Interviewer: How does a small helical binder grip a surface crowded with carboxylates, which are costly to strip of water, and broken up by leucines and aromatic rings?

Designer: That is the problem posed by this MafI family immunity protein from Actinomycetes. The structures here are computed, and so are the outcomes drawn from their interfaces; nothing is measured.

Interviewer: The target sequence is: MDSRQLHAAVLSLLAESPVTRDEVRADVQELVAAGEVELAFDTMCSWIFDDQLEIEHDHHVRLVALGEALGDTTSAPRLSELVRNHV

Our starting minibinder, of 90 residues, is: SEEEKEARLATAELLHRLHKSDFARLVARKKAGAPPEDLLADVDWITKISEHLHGYLDPENERAREIRAEAEETDRKLAATQEEIERMAQ

The predicted pose of the binder on its target:
Amino acid sequence: MDSRQLHAAVLSLLAESPVTRDEVRADVQELVAAGEVELAFDTMCSWIFDDQLEIEHDHHVRLVALGEALGDTTSAPRLSELVRNHV
Amino acid sequence: SEEEKEARLATAELLHRLHKSDFARLVARKKAGAPPEDLLADVDWITKISEHLHGYLDPENERAREIRAEAEETDRKLAATQEEIERMAQ
């Protein structure tokens, strides 16, 4: 994925995410705008984990794939326990 | 340019706020009994934020020097907290 695709992917996943706090959403958006796409991704995943927010299986698959593209192998995988009907 | 310097300082302010808030969350999660391995991952994350933050701090800018001093204090507290977490894992 190129840089524009990574920026768009982070913002798309944020928009579809259970993260509803306006300040967190703004922080993620500002980090993307500053070119800190990996930190933006990690921030979003960190809030999903810390607030124990449920995510759909397809959403989690997309998070894991984006993490791999960004070189982050820890932020999204640890969210597996939050997937609806996790096995 | 002046616009670039302003933008870099704005990014520094954001990273500074995240650095402080993520450290505060680490302390809260430690008190709540989170597993040491999860807490150590949080320490690594906070360290990464600090590393990126320092890249935005212009040493000739007064506000950037204030941010640096506060970040160094948080990092000292983080180091002490990390030692406590490592003892918990033994």

Every change is to the binder. What about Leu18 to Arg with Arg29 to Asn?

Designer: In the first helix, Leu18 grazes the target's Asp27, Leu31 and Thr43, while Arg29 forms a salt bridge with its Asp50. The mutant ranks lower. Arg18 makes only glancing contacts, Asn29 has no steady partner, and binder Leu14 leaves target Asp27. The lost bridge may contribute.

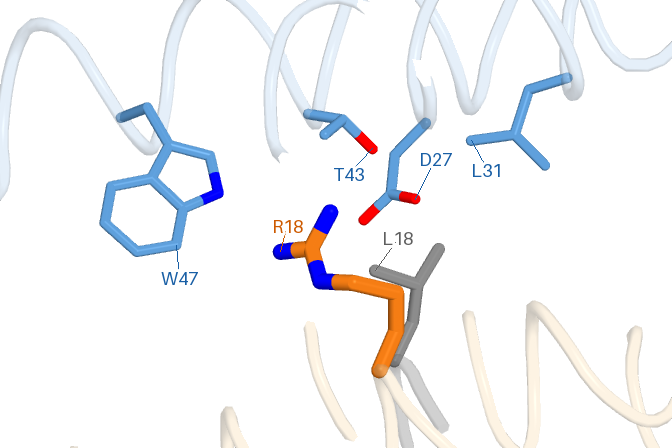
Leu18 to Arg near target Asp27, Leu31, Thr43 and Trp47, with the old side chain gray, the new one orange and target residues blue. Dashes in these pictures mark polar contacts in a single prediction; a bond that most other predictions lack is treated as absent in the text.

Interviewer: And Thr11 to Arg with Arg25 to Gln?

Designer: Thr11 rests on the target's Ala34; Arg25 lies against its Trp47 and pairs with its Asp50. Together the changes are predicted to impair binding. The binder shifts pose, with Arg11 bridging to target Glu36 and Gln25 holding nothing steadily. The new bridge apparently cannot repay what is lost.

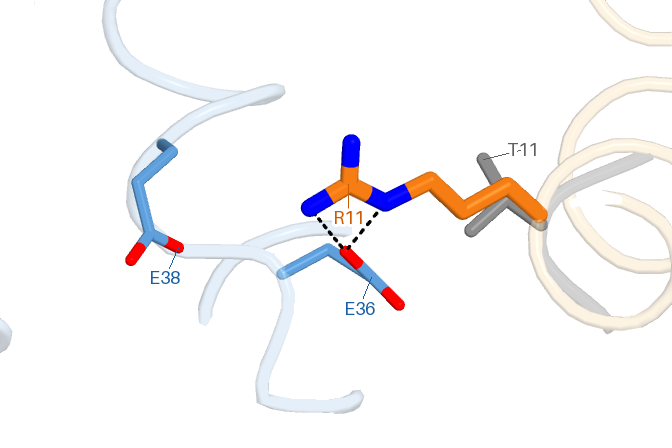
Thr11 to Arg near target Glu36 and Glu38, with the old binder laid onto the new pose.

Interviewer: Suppose we change only Thr11 to His.

Designer: That again replaces the contact with target Ala34, and it ranks far worse. No reliable pose emerges. Perhaps a stiff ring fits poorly where a small side chain sat.

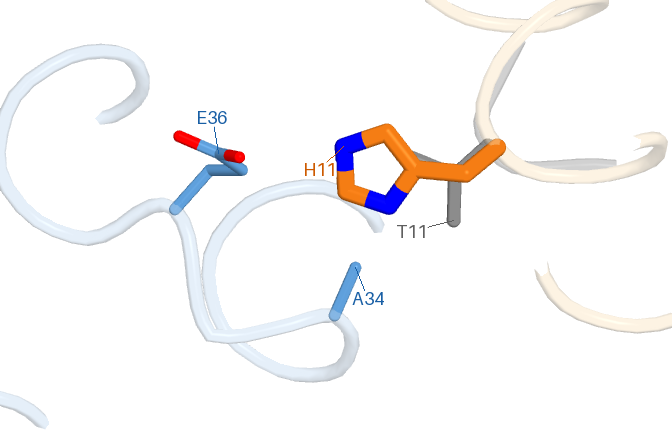
Thr11 to His near target Ala34 and Glu36.

Interviewer: How about Leu15 to Tyr and Trp45 to Tyr?

Designer: Leu15 skims the target's Leu31 and Leu39. Trp45, in the second helix, lies against its Leu39 and Asp42. This pair is expected to hurt badly. The binder's placement becomes uncertain, and either change could be responsible.

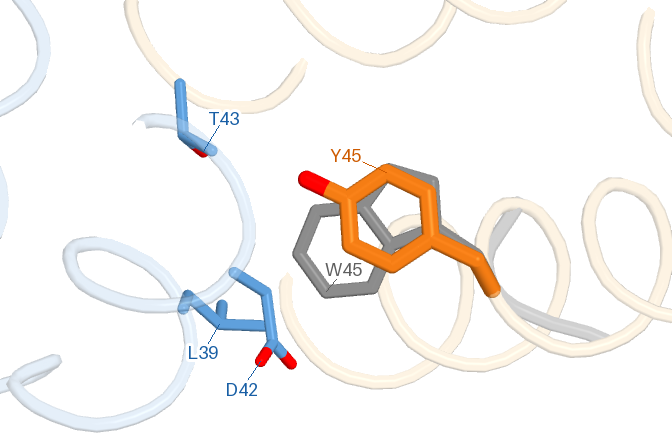
Trp45 to Tyr, laid onto the earlier pose, near target Leu39, Asp42 and Thr43.

Interviewer: What does Ser21 to Glu do?

Designer: Ser21, in the first helix, has no lasting contact with the target. The mutant ranks higher and becomes the current lead. Glu21 has no steady partner either, so contacts don't explain the gain, though glutamate does generally suit helices better than serine.

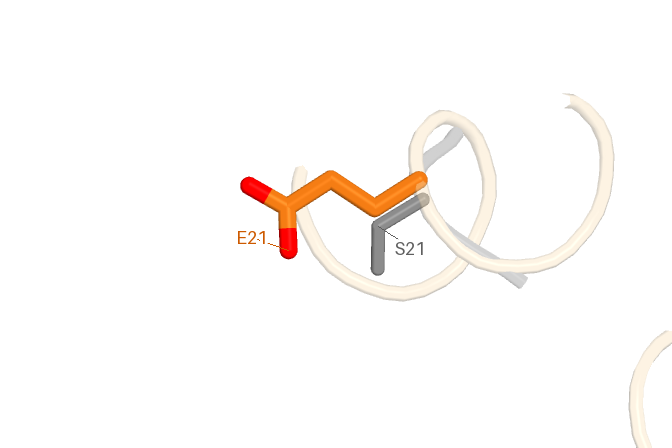
Ser21 to Glu, with no target residue close enough to draw.

Interviewer: With Glu21 kept, what about His52 to Met and Tyr56 to Leu?

Designer: Both original residues, on the second helix, touch and hydrogen-bond to Glu36 in a target loop; His52 also meets target Leu39. The mutant ranks far lower, with no trustworthy pose. Neither new side chain can donate a hydrogen bond, which probably leaves that carboxylate unsatisfied.

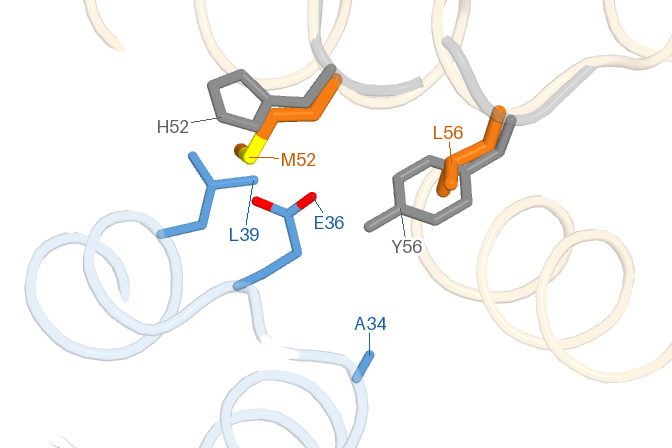
His52 to Met and Tyr56 to Leu, laid onto the earlier pose, near target Ala34, Glu36 and Leu39.

Interviewer: And Asp38 to Glu with Asp42 to Glu?

Designer: Binder Asp38 sits against target Phe49. Binder Asp42 pairs with target Arg78, close to the like charge of target Asp50. Lengthening both is expected to hurt. Glu38 only brushes the ring, Glu42 loses its partner, and bridges from binder Arg29 to target Asp50 and binder Lys48 to target Asp72 disappear. Reach seems to matter as well as charge.

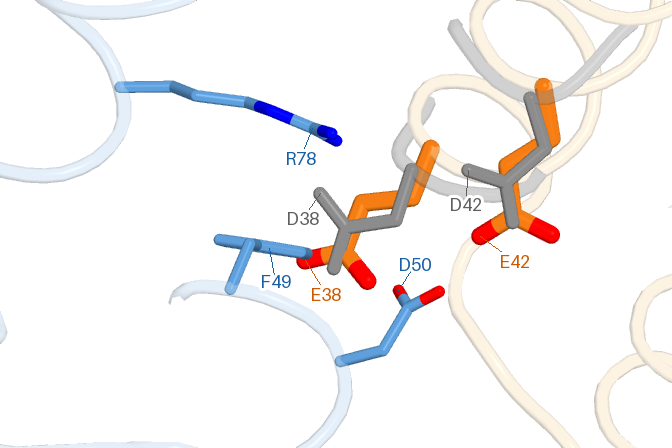
Asp38 to Glu and Asp42 to Glu near target Phe49, Asp50 and Arg78.

Interviewer: What happens with Tyr56 to Phe?

Designer: This removes just the hydroxyl that bonds to target Glu36, and it is predicted to impair binding greatly. The ring still touches Glu36, which suggests the hydrogen bond matters in this setting.

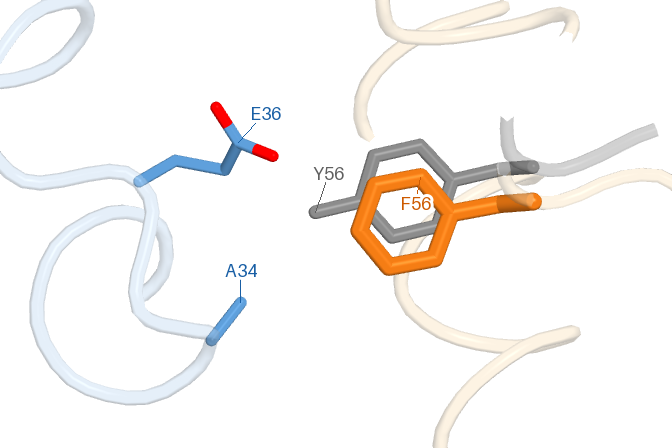
Tyr56 to Phe near target Ala34 and Glu36.

Interviewer: Take Lys48 to Arg with His52 to Trp.

Designer: Lys48, in the second helix, bridges to the target's Glu38, Asp42 and Asp72 and leans on its Leu39. His52 bonds to its Glu36. The mutant ranks far worse and finds no dependable pose. Both replacements are bulkier, so crowding is plausible.

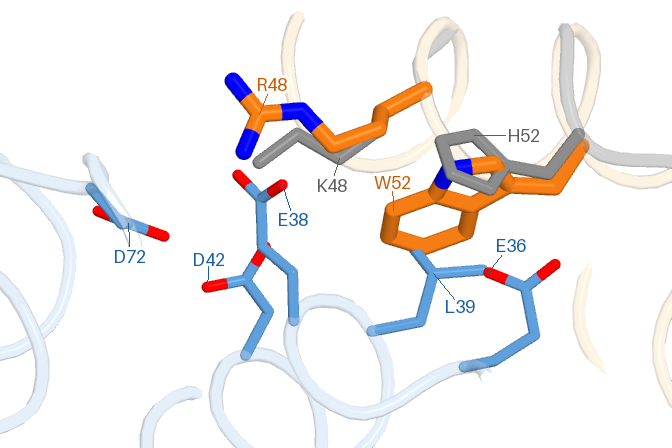
Lys48 to Arg and His52 to Trp, laid onto the earlier pose, near target Glu36, Glu38, Leu39, Asp42 and Asp72.

Interviewer: What if Arg25 to Tyr accompanies Tyr56 to Phe?

Designer: Arg25 holds target Trp47 and Asp50, and Tyr56 bonds to target Glu36. The mutant ranks about level, so the current lead stays. Tyr25 lies against both of arginine's partners, while Phe56 still lacks the hydrogen bond. Binder Arg17, Leu18 and Trp45 gain contacts with target Glu30, Asp27 and Thr43 respectively, though binder Lys48 lets go of target Glu38 and Leu39. Since Phe56 alone ranks far lower, Tyr25 appears to compensate, perhaps by reseating the interface.

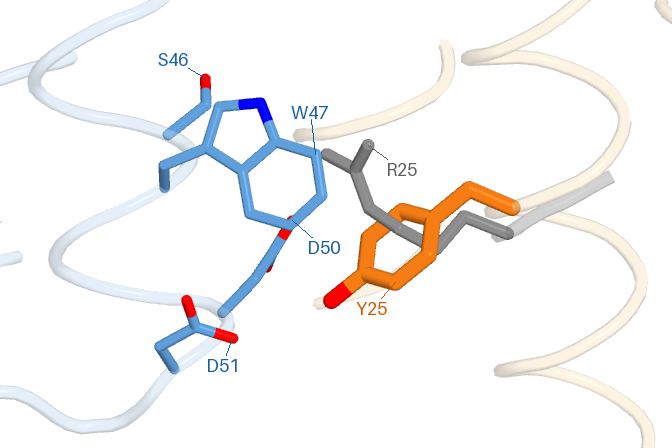
Arg25 to Tyr near target Ser46, Trp47, Asp50 and Asp51.

Interviewer: And Lys48 to Arg by itself?

Designer: Lys48 serves the target's Glu38, Asp42 and Asp72 cluster. The change ranks lower. Arg48 keeps target Glu38, Asp42 and Leu39 but misses Asp72. Lysine's compact charged tip may fit the cluster better.

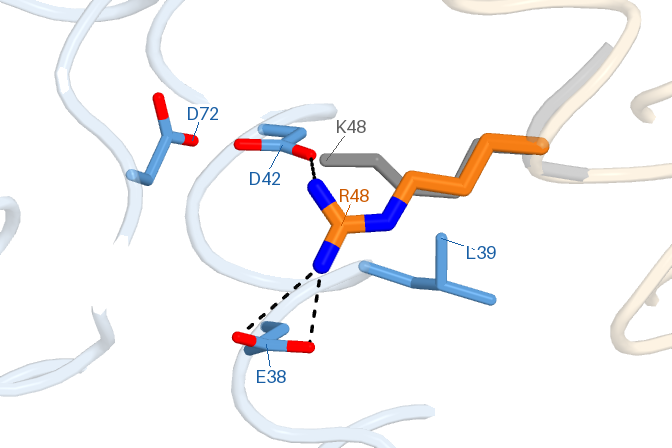
Lys48 to Arg near target Glu38, Leu39, Asp42 and Asp72.

Interviewer: What about His52 to Ile?

Designer: His52 offers target Glu36 a hydrogen bond and covers target Leu39. Isoleucine is expected to hurt severely, leaving no convincing pose. A purely nonpolar side chain might suit the leucine, but offers the carboxylate nothing.

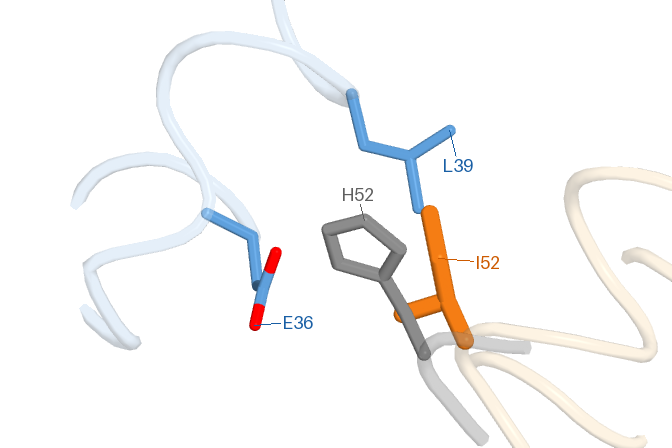
His52 to Ile near target Glu36 and Leu39.

Interviewer: How does Arg25 to Leu combine with Lys48 to Arg?

Designer: Arg25 engages target Trp47 and Asp50, and Lys48 the acidic cluster. The mutant ranks far below the current lead. Leu25 hardly reaches target Asp50, and Arg48 retains only target Glu38. Arg48 alone costs less, so Leu25 seems to add damage, perhaps because it leaves the tryptophan, which both arginine and tyrosine cover.

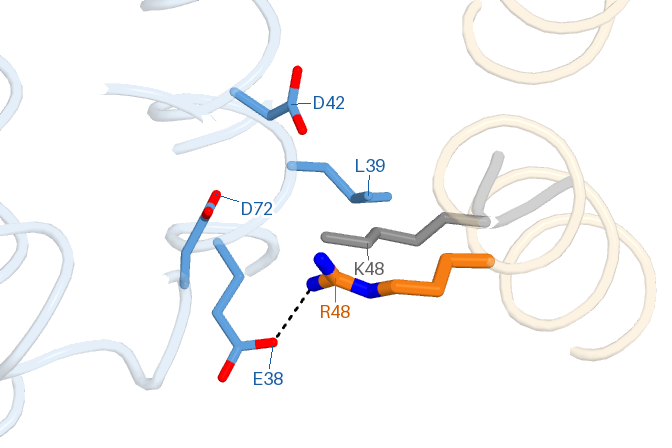
Lys48 to Arg near target Glu38, Leu39, Asp42 and Asp72.

Interviewer: Consider Leu14 to Ala with Asp42 to Met.

Designer: Leu14 rests on the target's Glu30 and Leu31; binder Asp42 pairs with its Arg78. This ranks worse. Ala14 touches target Asp27 and Glu30 but not Leu31, and Met42 lies on target Asp50. Binder Thr11, Leu15 and Leu18 gain contacts, while binder Lys48 loses target Asp72. The missing bridges and leucine contact may outweigh those gains.

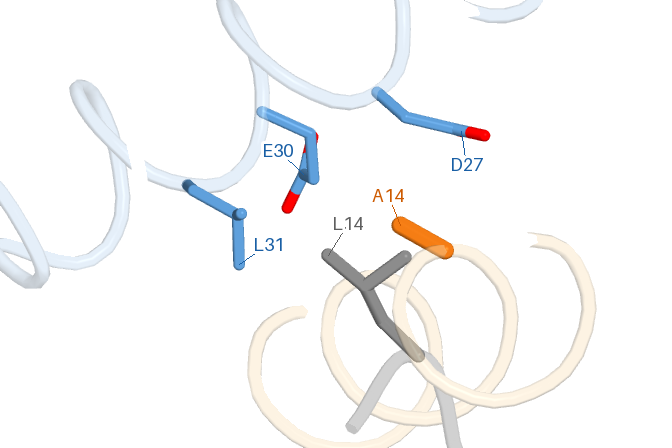
Leu14 to Ala near target Asp27, Glu30 and Leu31.

Interviewer: And Leu14 to Phe with Ala41 to Pro?

Designer: Leu14 again starts on target Glu30 and Leu31, while Ala41, in the second helix, just grazes target Arg78. The pair is predicted to improve binding and becomes the current lead. Phe14 spans target Asp27, Glu30 and Leu31, Pro41 settles against target Arg78, and binder Leu18 reaches target Asp27. Binder Thr11 loses target Ala34 and binder Lys48 loses target Asp72. Fuller packing is a likely reason, though neither change can be credited alone.

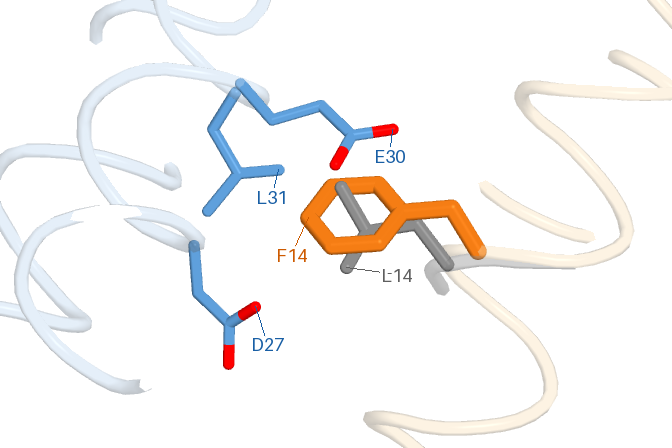
Leu14 to Phe near target Asp27, Glu30 and Leu31.

Interviewer: From there, what about Asp38 to Ile and His52 to Phe?

Designer: Binder Asp38 contacts target Phe49, and His52 bonds to target Glu36. The mutant ranks far lower, without a credible pose. Phenylalanine keeps a ring but no donor, echoing the other nonpolar changes there, although Ile38 may share the blame.

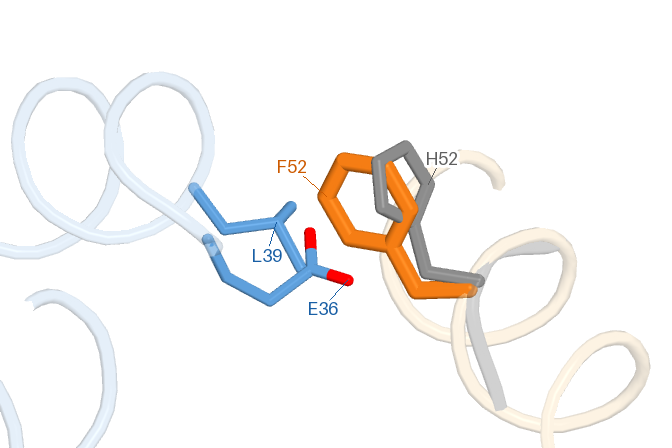
His52 to Phe, laid onto the earlier pose, near target Glu36 and Leu39.

Interviewer: And Pro41 to Lys with Tyr56 to Glu?

Designer: Pro41 lies against target Arg78, and Tyr56 bonds to target Glu36. A large loss of binding is predicted, and the pose is unresolved. Each change would put a charge beside a like one, so repulsion is a reasonable guess.

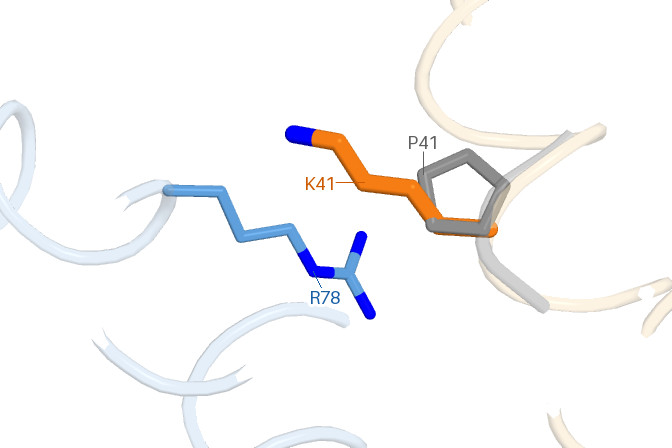
Pro41 to Lys, laid onto the earlier pose, near target Arg78.

Interviewer: What about Trp45 to Leu with His52 to Arg?

Designer: In the current lead, Trp45 covers the target's Asp42, Thr43 and Ser46 and hydrogen-bonds to Thr43. His52 holds its Glu36 and Leu39. This mutant ranks far higher and takes over. Arg52 keeps both contacts and forms a salt bridge with Glu36, while Leu45 touches only target Asp42. Binder Arg25 and Asp42 gain hydrogen bonds to target Ser46, and binder Asp38 gains a backbone hydrogen bond with target Arg78. Arginine plausibly suits the carboxylate and leucine may make room around the serine, but their effects aren't separated.

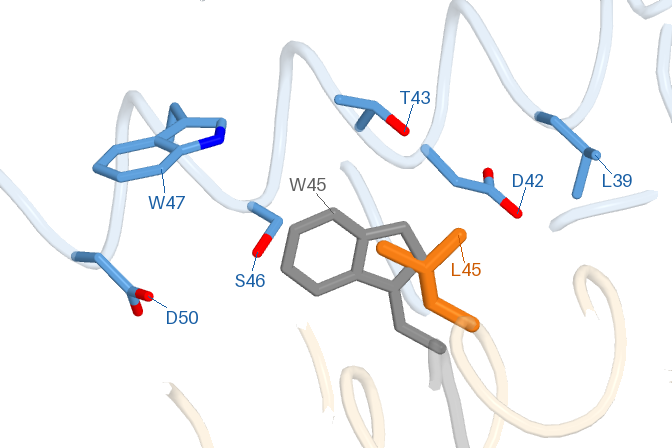
Trp45 to Leu near target Leu39, Asp42, Thr43, Ser46, Trp47 and Asp50.

Interviewer: Which design comes out best overall?

Designer: That one, carrying Leu14 to Phe, Ser21 to Glu, Ala41 to Pro, Trp45 to Leu and His52 to Arg. It ranks far above the start, with a confidently predicted interface.

Its sequence is: SEEEKEARLATAEFLHRLHKEDFARLVARKKAGAPPEDLLPDVDLITKISERLHGYLDPENERAREIRAEAEETDRKLAATQEEIERMAQ

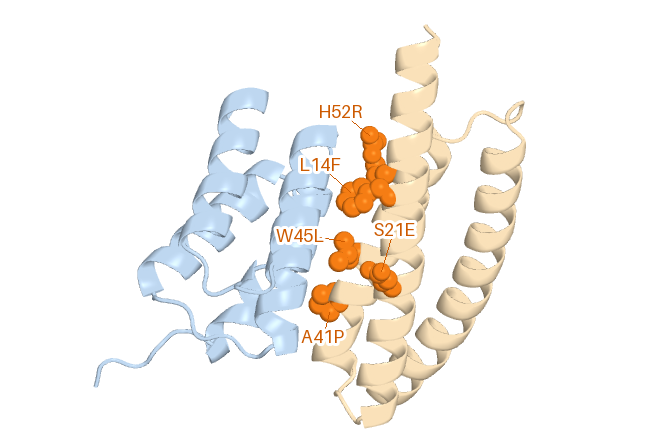
The final complex, with the target pale blue, the binder pale orange and side chains that differ from the start as orange spheres.

Interviewer: So what does this target want from a binder?

Designer: The predictions favor positive charges and hydrogen-bond donors fitted to its acids: binder Arg52 and Tyr56 at target Glu36, binder Lys48 in the Glu38, Asp42 and Asp72 cluster, binder Arg17 at target Asp27, and binder Arg25 and Arg29 at target Asp50. Binder position 25 should also cover target Trp47, as arginine or tyrosine can.

Short acids at binder positions 38 and 42 suit the target's Phe49 and Arg78. The favored packing comes from binder Phe14 over target Leu31, Pro41 against target Arg78 and Leu45 by target Asp42, though each arrives alongside another change. Binder Glu21 is favored without a clear contact to explain it.

The predictions argue against nonpolar side chains or tryptophan at binder position 52, histidine at 11, glutamine or leucine at 25, arginine at 48, and removing the Tyr56 hydroxyl without compensation elsewhere.